# Fitting a nanobody to the helices of FliS

How can a binder cover a greasy patch while satisfying the charges around it? On the flagellar protein FliS from Caulobacteraceae, our site combines hydrophobic side chains and glycine backbone with arginine, lysine and several acids.

Target sequence: MTNTAYGRASMAYRASGLLIHEPASVALALHQKLYAAVTSASLAGEQNRLDEMSSHVQTASSILTAMRMHMNFELAGPDGRQLERFYHRLQRRIVNAAMLRDGSPEWSEITGQIRGVMLGLSKATSRQH

Starting nanobody: QVQLQESGGGLVQAGGSLRLSCTASGRTFSVNNMGWFRQAPGKEREFVATVNWAVGITDYADSVKGRFTISRDNAKNTVYLQMNSLKPEDTAVYYCAASRIFRTTDLSDFRYWGQGTQVTVSS

This is the structural model for those sequences.
């Protein structure tokens, strides 16, 4: 039974400006939208549809900016700062991947990281009764 | 798939130190969390330490805090466990493990496992 890592992550999302009155399921929904935007950017880039890729990157960046703006000031301790750093780095990686001639390896890492968070949030939401 | 290879186990006297290494290969960009579990004879496998691959968030079992340090070298796809001030109760097979989950210490969340390396601490 894991009561520290997932519990703290769920509480951090709930304590942010995005999550103060909303459950971990809202955080999961936001990450699902982020995942969809990044996946769409990857597909558009693979098809050399650069204007579509740029539009999806802008959507992903907007979601990440909103998350970072609301999470940073509500979190305490070193775990919260490391989570903010994660989202900041993720935003930079998305922009950089869009500039590569073949971004497929970088897109795969980005989507894997987002899915890793989604898996953790899904587990946290299934514990709520 | 992801393959994990441990090294660095052995016999050491109480109070001594060992450094374990675990190198990941294969589809490693699907791995978000890596760490160590251990199993002593007749006991269940238990969490020791984990580190998040992207940003380095660490978690430790209470029994090893202050004595063990987990670290990563992303360029080598390698995770290290520096074990200091070893005690006979640290004697176990140490398993490297990896998860797709961003942060977890739950044994059931780890899909990839090494073969294990024996650490024996004599009194």
């Amino acid at each position: 039974m894991t009561n520290t890592a997932y519990g703290r992550a769920s509480m951090a999302y709930r304590a942010s400006g995005l999550l103060i009155h909303e459950p971990a399921s809202v955080a999961l929904a936001l990450h699902q939208k982020l995942y969809a935007a990044v996946t769409s950017a990857s597909l558009a880039g693979e098809q050399n549809r650069l204007d579509e890729m740029s539009s999806h990157v802008q959507t992903a960046s907007s979601i990440l900016t909103a998350m970072r703006m609301h999470m940073n000031f509500e979190l305490a301790g070193p775990d919260g700062r490391q989570l903010e750093r994660f989202y900041h780095r993720l935003q930079r990686r998305i922009v950089n991947a869009a500039m590569l001639r073949d971004g497929s390896p970088e897109w795969s890492e980005i989507t894997g990281q987002i899915r890793g968070v989604m898996l953790g949030l899904s587990k946290a939401t299934s514990r709520q009764h | 798939q992801v393959q994990l290879q441990e090294s660095g186990g052995g016999l050491v006297q109480a109070g001594g130190s060992l450094r374990l290494s675990c190198t990941a290969s294969g589809r490693t960009f699907s791995v978000n969390n890596m760490g160590w579990f251990r199993q002593a004879p007749g006991k269940e496998r238990e969490f020791v330490a984990t580190v998040n691959w992207a940003v380095g968030i660490t978690d430790y079992a209470d029994s090893v805090k202050g004595r063990f340090t987990i670290s990563r070298d992303n360029a080598k796809n390698t995770v290290y466990l520096q074990m200091n001030s070893l005690k006979p109760e640290d004697t176990a097979v140490y398993y490297c493990a990896a998860s797709r989950i961003f942060r977890t210490t739950d044994l059931s969340d780890f899909r990839y496992w090494g073969q294990g390396t024996q650490v024996t601490v004599s009194s």

Every structure and outcome here comes from a prediction model, and no binding has been measured. Numbering is sequential along each chain, without an antibody scheme. Target residues are marked FliS; all others belong to the nanobody. Each trial is compared with the parent sequence, the best design so far, which changes only when swaps are kept.

## Trial 1: Phe102→Val + Asp109→Glu

Problem: What happens when CDR3 trades a ring for valine and lengthens an acid?

Solution: Predicted affinity falls, with no reliable pose. In the parent sequence, Phe102 rests against FliS Leu83, Phe86 and Val117, while Asp109 forms a salt bridge with FliS Lys123. Valine probably covers too little of that patch, though either swap could be responsible.

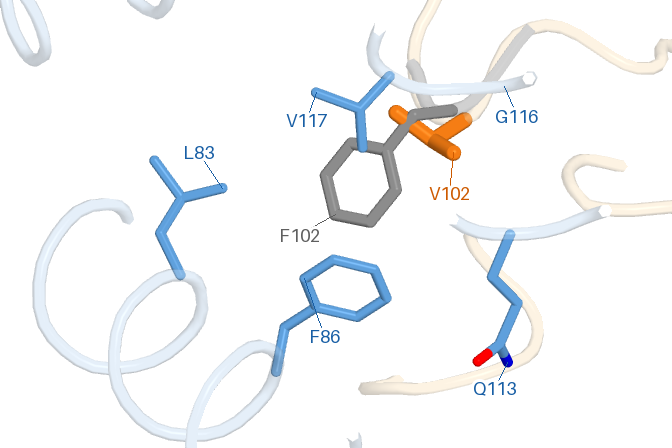
Phe102→Val overlaid on the parent pose near FliS Leu83, Phe86 and Val117, with the old side chain gray, the new orange and target residues blue. Each close-up shows one of several predicted models, with close polar atoms joined by dashes; the text counts only contacts that most of the models share.

## Trial 2: Ala54→Lys + Gly56→Tyr

Problem: How does CDR2 respond to two larger side chains?

Solution: The variant scores far below the parent sequence and cannot be placed confidently. Ala54 normally touches FliS Phe86 and hydrogen-bonds through its backbone to FliS Arg89; Gly56 grazes FliS Gln82. Crowding is plausible, as is repulsion between lysine and arginine.

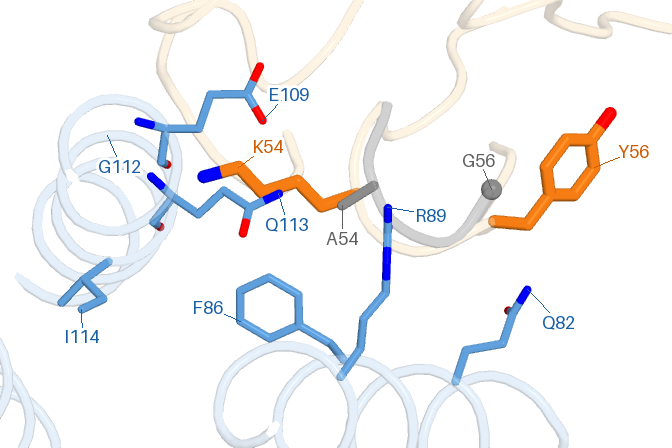
Ala54→Lys + Gly56→Tyr overlaid on the parent pose near FliS Gln82, Phe86 and Arg89.

## Trial 3: Phe29→Trp + Ser108→Glu

Problem: What about a larger ring in CDR1 and another acid in CDR3?

Solution: This pair comes out ahead in the prediction, and both swaps are kept. Trp29 lies against FliS Ser108 and Glu109, as phenylalanine does, while nanobody position 108 makes no lasting contact either way. Elsewhere, Ile57 reaches FliS Asp79 and Asp106 gains a salt bridge to FliS Arg127. A broader ring or added negative charge may help.

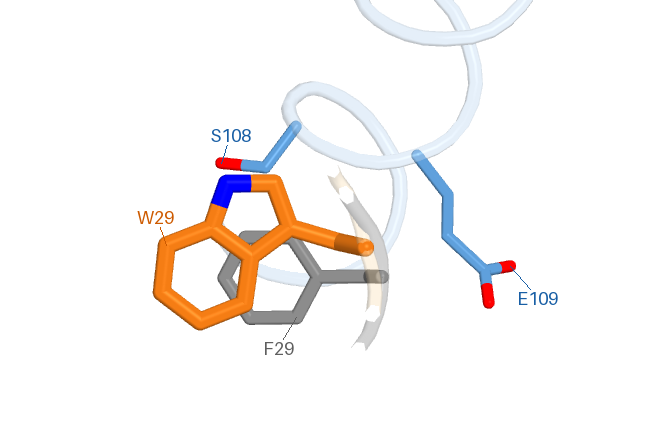
Phe29→Trp beside FliS Ser108 and Glu109.

## Trial 4: Asn32→Tyr + Leu107→Pro

Problem: Suppose CDR1 takes a tyrosine and CDR3 a proline: what follows?

Solution: Predicted affinity falls sharply, leaving the pose uncertain. Asn32 hydrogen-bonds to the backbone of FliS Gly112, a close approach that tyrosine may not manage. Leu107 has no lasting target contact, but proline could distort its loop.

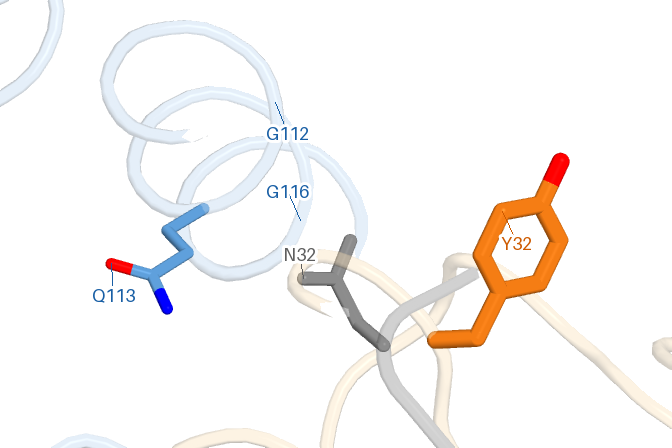
Asn32→Tyr overlaid on the parent pose near FliS Gly112, Gln113 and Gly116.

## Trial 5: Trp29→Ser + Ala54→Leu

Problem: What comes of shrinking a CDR1 residue while enlarging one in CDR2?

Solution: The variant is expected to be a much weaker binder, with no dependable pose. Serine removes the ring lying against FliS Ser108 and Glu109, and leucine may be too bulky where alanine meets FliS Phe86. This trial cannot separate the two.

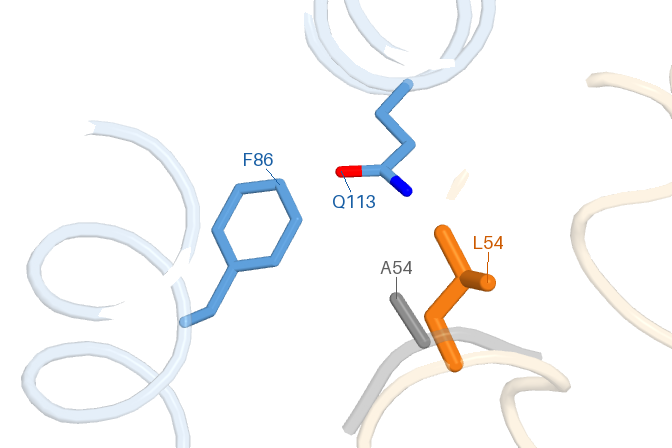
Ala54→Leu beside FliS Phe86 and Gln113.

## Trial 6: Trp29→Ser + Arg111→Asp

Problem: And if that serine accompanies a charge reversal in CDR3?

Solution: The pair is predicted to be roughly neutral, so the parent sequence stays. The pose shifts, Ser29 replaces ring packing with a hydrogen bond to FliS Ser108, and Arg100 no longer sits near FliS Arg115. Position 111 has no persistent contact in either form. Since serine is tolerated here, Leu54 becomes the likelier culprit in trial 5.

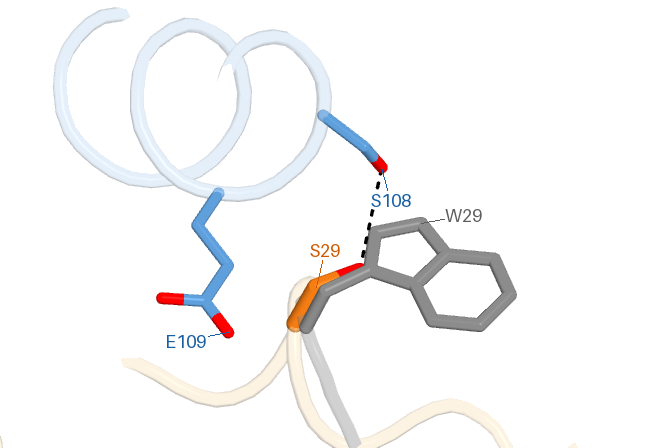
Trp29→Ser beside FliS Ser108 and Glu109.

## Trial 7: Phe102→Ser + Asp109→Gln

Problem: How do two neutral, polar replacements fare in CDR3?

Solution: They come out far behind in the prediction, without a trustworthy pose. Serine cannot reproduce the ring's coverage of FliS Leu83, Phe86 and Val117, and glutamine lacks the charge that pairs with FliS Lys123. Both losses may count.

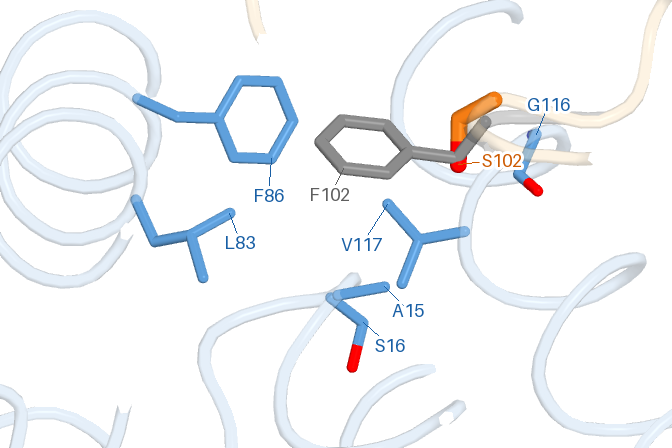
Phe102→Ser overlaid on the parent pose near FliS Leu83, Phe86 and Val117.

## Trial 8: Gly56→Glu + Ile101→Leu

Problem: What do you expect from an acid in CDR2 and a relocated branch in CDR3?

Solution: The combination is predicted to be strongly deleterious, and its placement is unclear. Glutamate adds bulk and charge where glycine skims FliS Gln82, and may restrict the backbone. Leucine looks milder, but could alter how position 101 meets FliS Leu119.

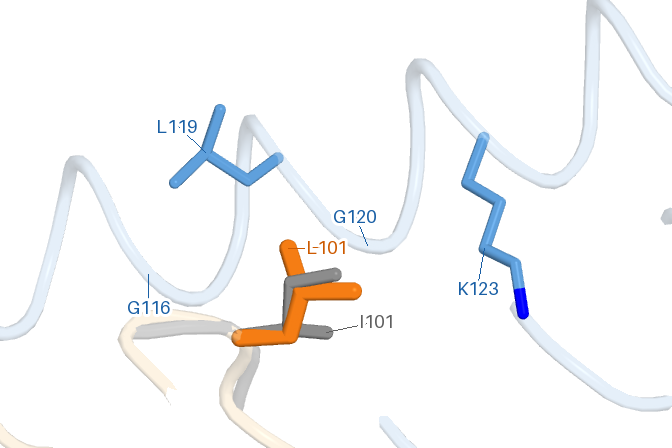
Ile101→Leu overlaid on the parent pose near FliS Leu119, Gly120 and Lys123.

## Trial 9: Ile57→Leu + Ile101→Phe

Problem: What if isoleucines in CDR2 and CDR3 take other hydrophobic shapes?

Solution: Predicted affinity rises, and this becomes the parent sequence. Leu57 retains contact with FliS Asp79, Gln82 and Leu83. Phe101 extends beyond FliS Leu119 to FliS Gly120 and Lys123, suggesting that a flat ring suits the opening beside a helical glycine. Glu108 gains a salt bridge to that lysine, while Asp109 loses its packing there but keeps its bridge. Phe102 also settles against FliS Gly116, although framework Arg72 nears the like-charged FliS Arg89. Neither swap is tested alone.

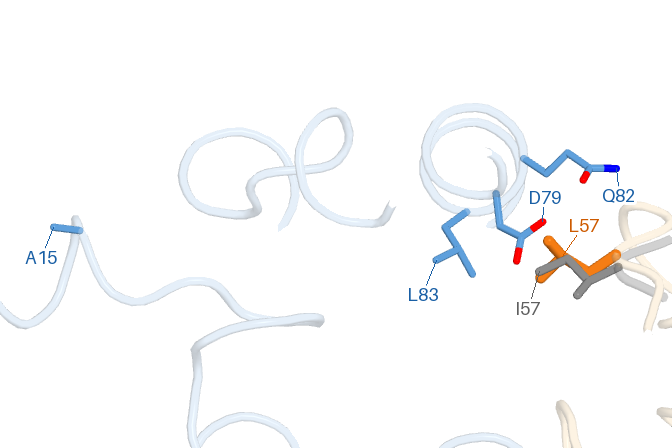
Ile57→Leu beside FliS Asp79, Gln82 and Leu83.

## Trial 10: Gly56→Ala + Asp109→Asn

Problem: What difference do one methyl group and one amide make?

Solution: The variant scores far below the parent sequence, with no convincing pose. Gly56 now makes a backbone hydrogen bond to FliS Gln82, in a geometry that alanine may disfavor. Asparagine also gives up the charge behind a salt bridge to FliS Lys123.

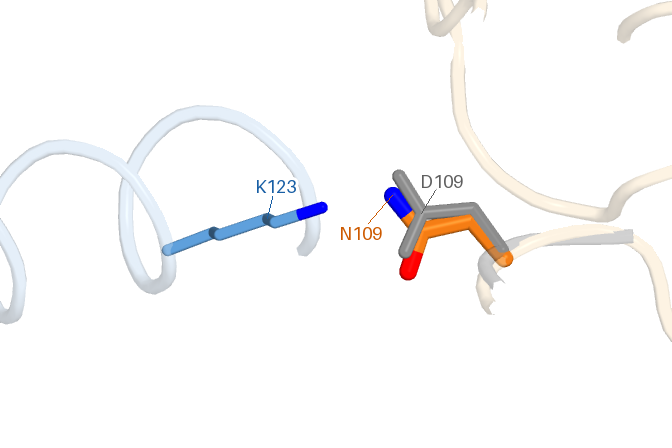
Asp109→Asn overlaid on the parent pose near FliS Lys123.

## Trial 11: Ala54→Leu + Gly56→Ala

Problem: How does a more hydrophobic CDR2 fare?

Solution: Predicted affinity falls steeply, and the pose is unresolved. The original residues bring their backbones within hydrogen-bonding distance of FliS Arg89 and Gln82. Extra carbon may obstruct that approach.

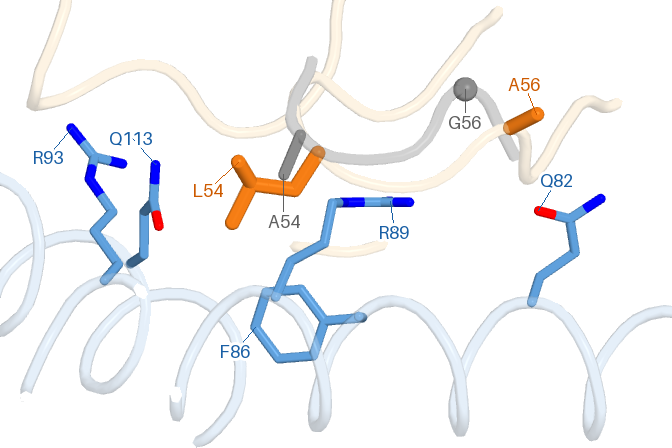
Ala54→Leu + Gly56→Ala beside FliS Gln82, Phe86 and Arg89.

## Trial 12: Val55→Asp + Phe101→Tyr

Problem: What happens when CDR2 gains a carboxylate and CDR3 a hydroxyl?

Solution: A much weaker binder is expected, with no secure placement. Val55 nestles against FliS Gln82 and Phe86, where burying a charge is probably costly. Tyrosine's hydroxyl may also fit poorly where Phe101 covers FliS Leu119 and Gly120.

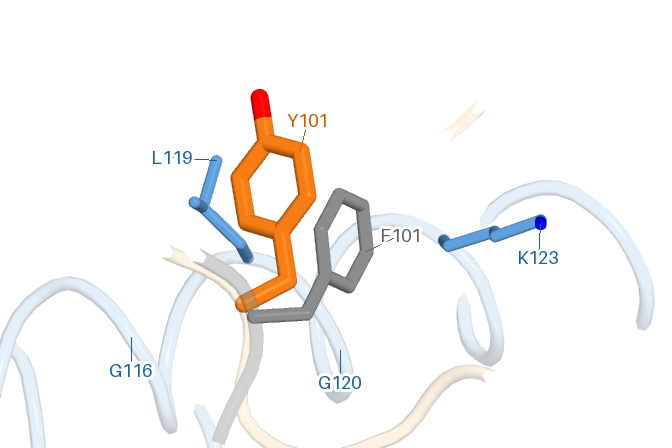
Phe101→Tyr overlaid on the parent pose near FliS Leu119, Gly120 and Lys123.

## Trial 13: Asn32→Thr + Arg100→Tyr

Problem: Where do threonine in CDR1 and tyrosine in CDR3 take us?

Solution: The design comes out far behind in the prediction and lacks a reliable pose. Threonine may not reach the FliS Gly112 backbone as asparagine does. Arg100 only brushes FliS Gly116 and Leu119, so there is little packing to lose, but a rigid ring could crowd them.

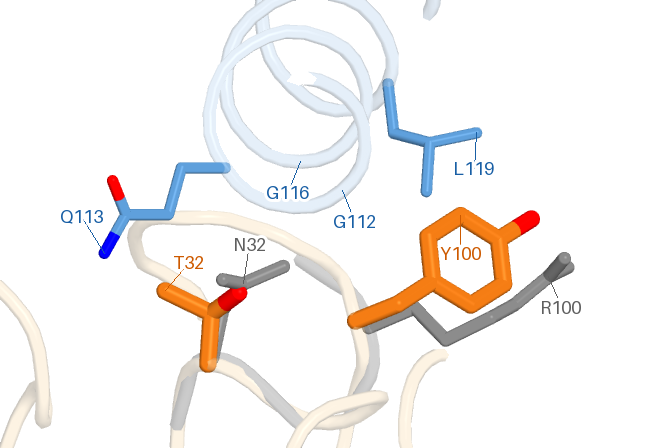
Asn32→Thr + Arg100→Tyr overlaid on the parent pose near FliS Gly112, Gly116 and Leu119.

## Trial 14: Ala54→Val + Leu57→Ile

Problem: What if two CDR2 side chains branch next to the backbone?

Solution: The variant scores below the parent sequence. Val54 preserves the backbone bond to FliS Arg89 but touches FliS Gln113 instead of FliS Phe86. Ile57 holds FliS Gln82 while losing FliS Asp79 and Leu83. Because isoleucine reaches all three in trial 3, valine may be displacing the loop.

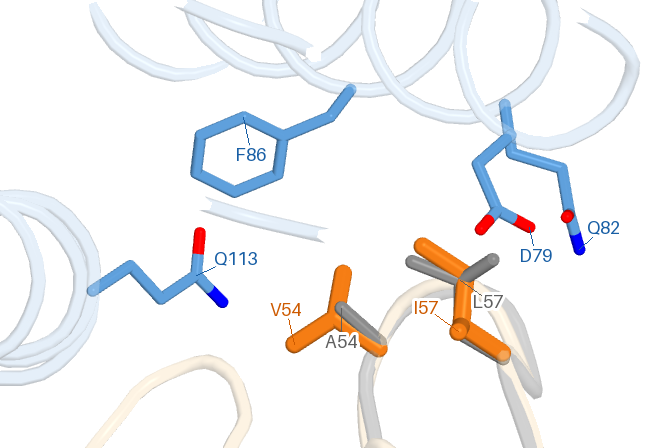
Ala54→Val + Leu57→Ile near FliS Gln82, Phe86 and Gln113, with the parent overlaid on the new pose.

## Trial 15: Val55→Leu + Phe102→Ile

Problem: What results from changing shapes in CDR2 and CDR3 while staying hydrophobic?

Solution: The swaps are predicted to be highly deleterious, and no clear pose emerges. Val55 and Phe102 both touch FliS Phe86, and their backbones hydrogen-bond to FliS Gln82 and Gly116, respectively. Shape apparently matters here as well as greasiness.

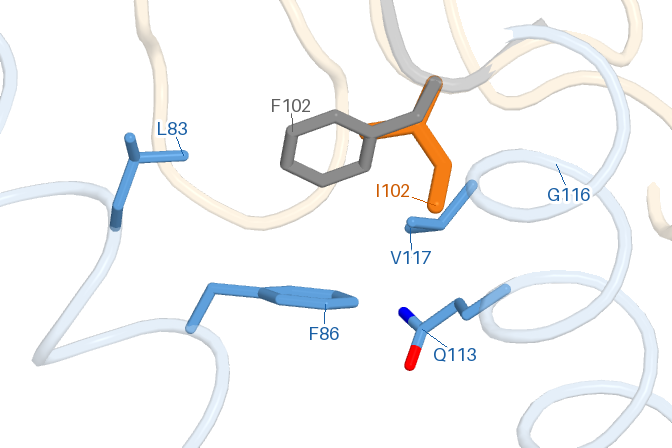
Phe102→Ile overlaid on the parent pose near FliS Leu83, Phe86 and Val117.

## Trial 16: Leu57→Arg + Phe102→Ser

Problem: How about arginine in CDR2 with serine in CDR3?

Solution: Predicted affinity falls a long way, and the pose is in doubt. Arginine might in principle pair with FliS Asp79, but both original side chains cover FliS Leu83. Replacing them probably strips the hydrophobic center of the interface.

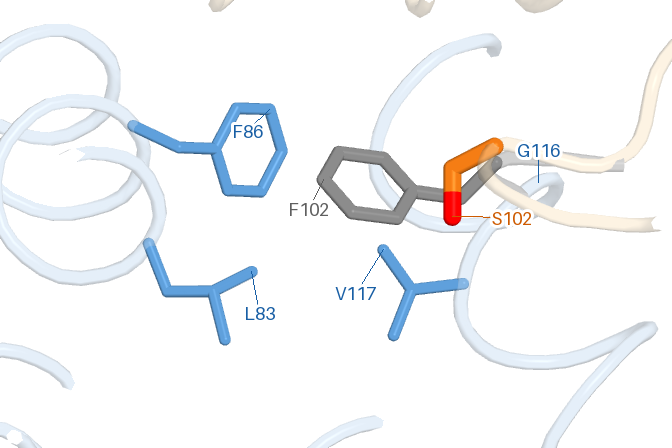
Phe102→Ser overlaid on the parent pose near FliS Leu83, Phe86, Gly116 and Val117.

## Trial 17: Trp53→Leu + Arg100→Glu

Problem: What follows from trimming a CDR2 residue and reversing a CDR3 charge?

Solution: The pair is predicted to be beneficial, and both swaps are kept. Where arginine merely grazes the target, Glu100 forms a salt bridge with FliS Arg115. That attraction is a plausible cause, though position 53, without lasting contact before or after, could contribute indirectly.

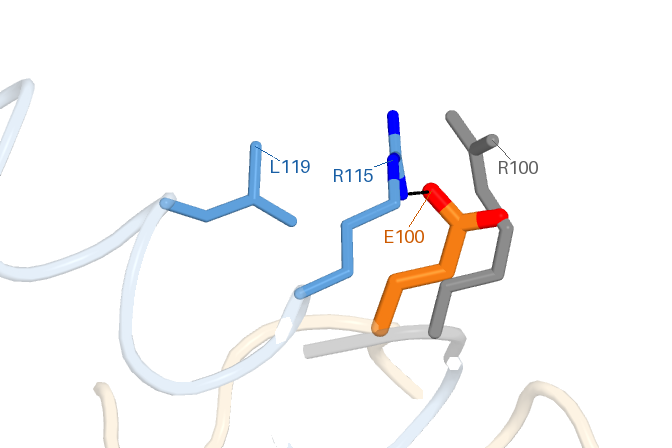
Arg100→Glu beside FliS Arg115 and Leu119.

## What FliS asks of a binder

The best design carries Phe29→Trp + Trp53→Leu + Ile57→Leu + Arg100→Glu + Ile101→Phe + Ser108→Glu. It scores far above the starting nanobody, with a confidently predicted interface.

Final sequence: QVQLQESGGGLVQAGGSLRLSCTASGRTWSVNNMGWFRQAPGKEREFVATVNLAVGLTDYADSVKGRFTISRDNAKNTVYLQMNSLKPEDTAVYYCAASEFFRTTDLEDFRYWGQGTQVTVSS

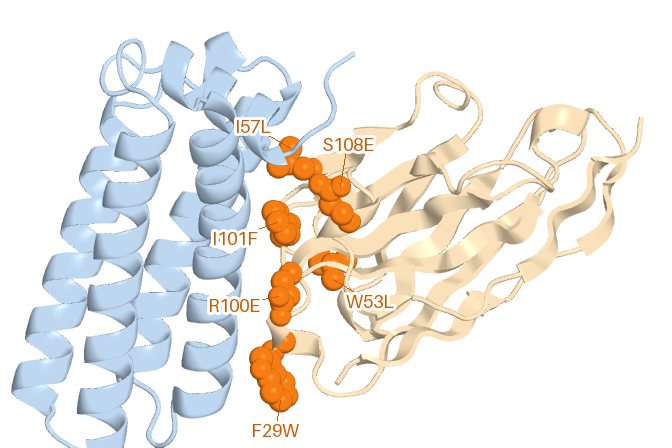
The final complex, with FliS pale blue, the nanobody pale orange and side chains that differ from the start as orange spheres.

Because the swaps come in pairs, single-position preferences remain inferences. The predictions favor a hydrophobic center: Phe102 against FliS Leu83, Phe86 and Val117, Phe101 across FliS Leu119 and Gly120, and Val55 and Leu57 alongside. Where backbones approach closely, they favor small Ala54 and Gly56, with Asn32 supplying a hydrogen bond to FliS Gly112. Position 29 appears more forgiving.

Around that center, they favor complementary charges: Glu100 for FliS Arg115, acids at 106, 108 and 109 around FliS Lys123 and Arg127, and Arg103 for FliS Asp79. They argue against enlarging positions 54 and 56, putting charges at 55 or 57, replacing Asn32 or Asp109, and removing the ring at 102.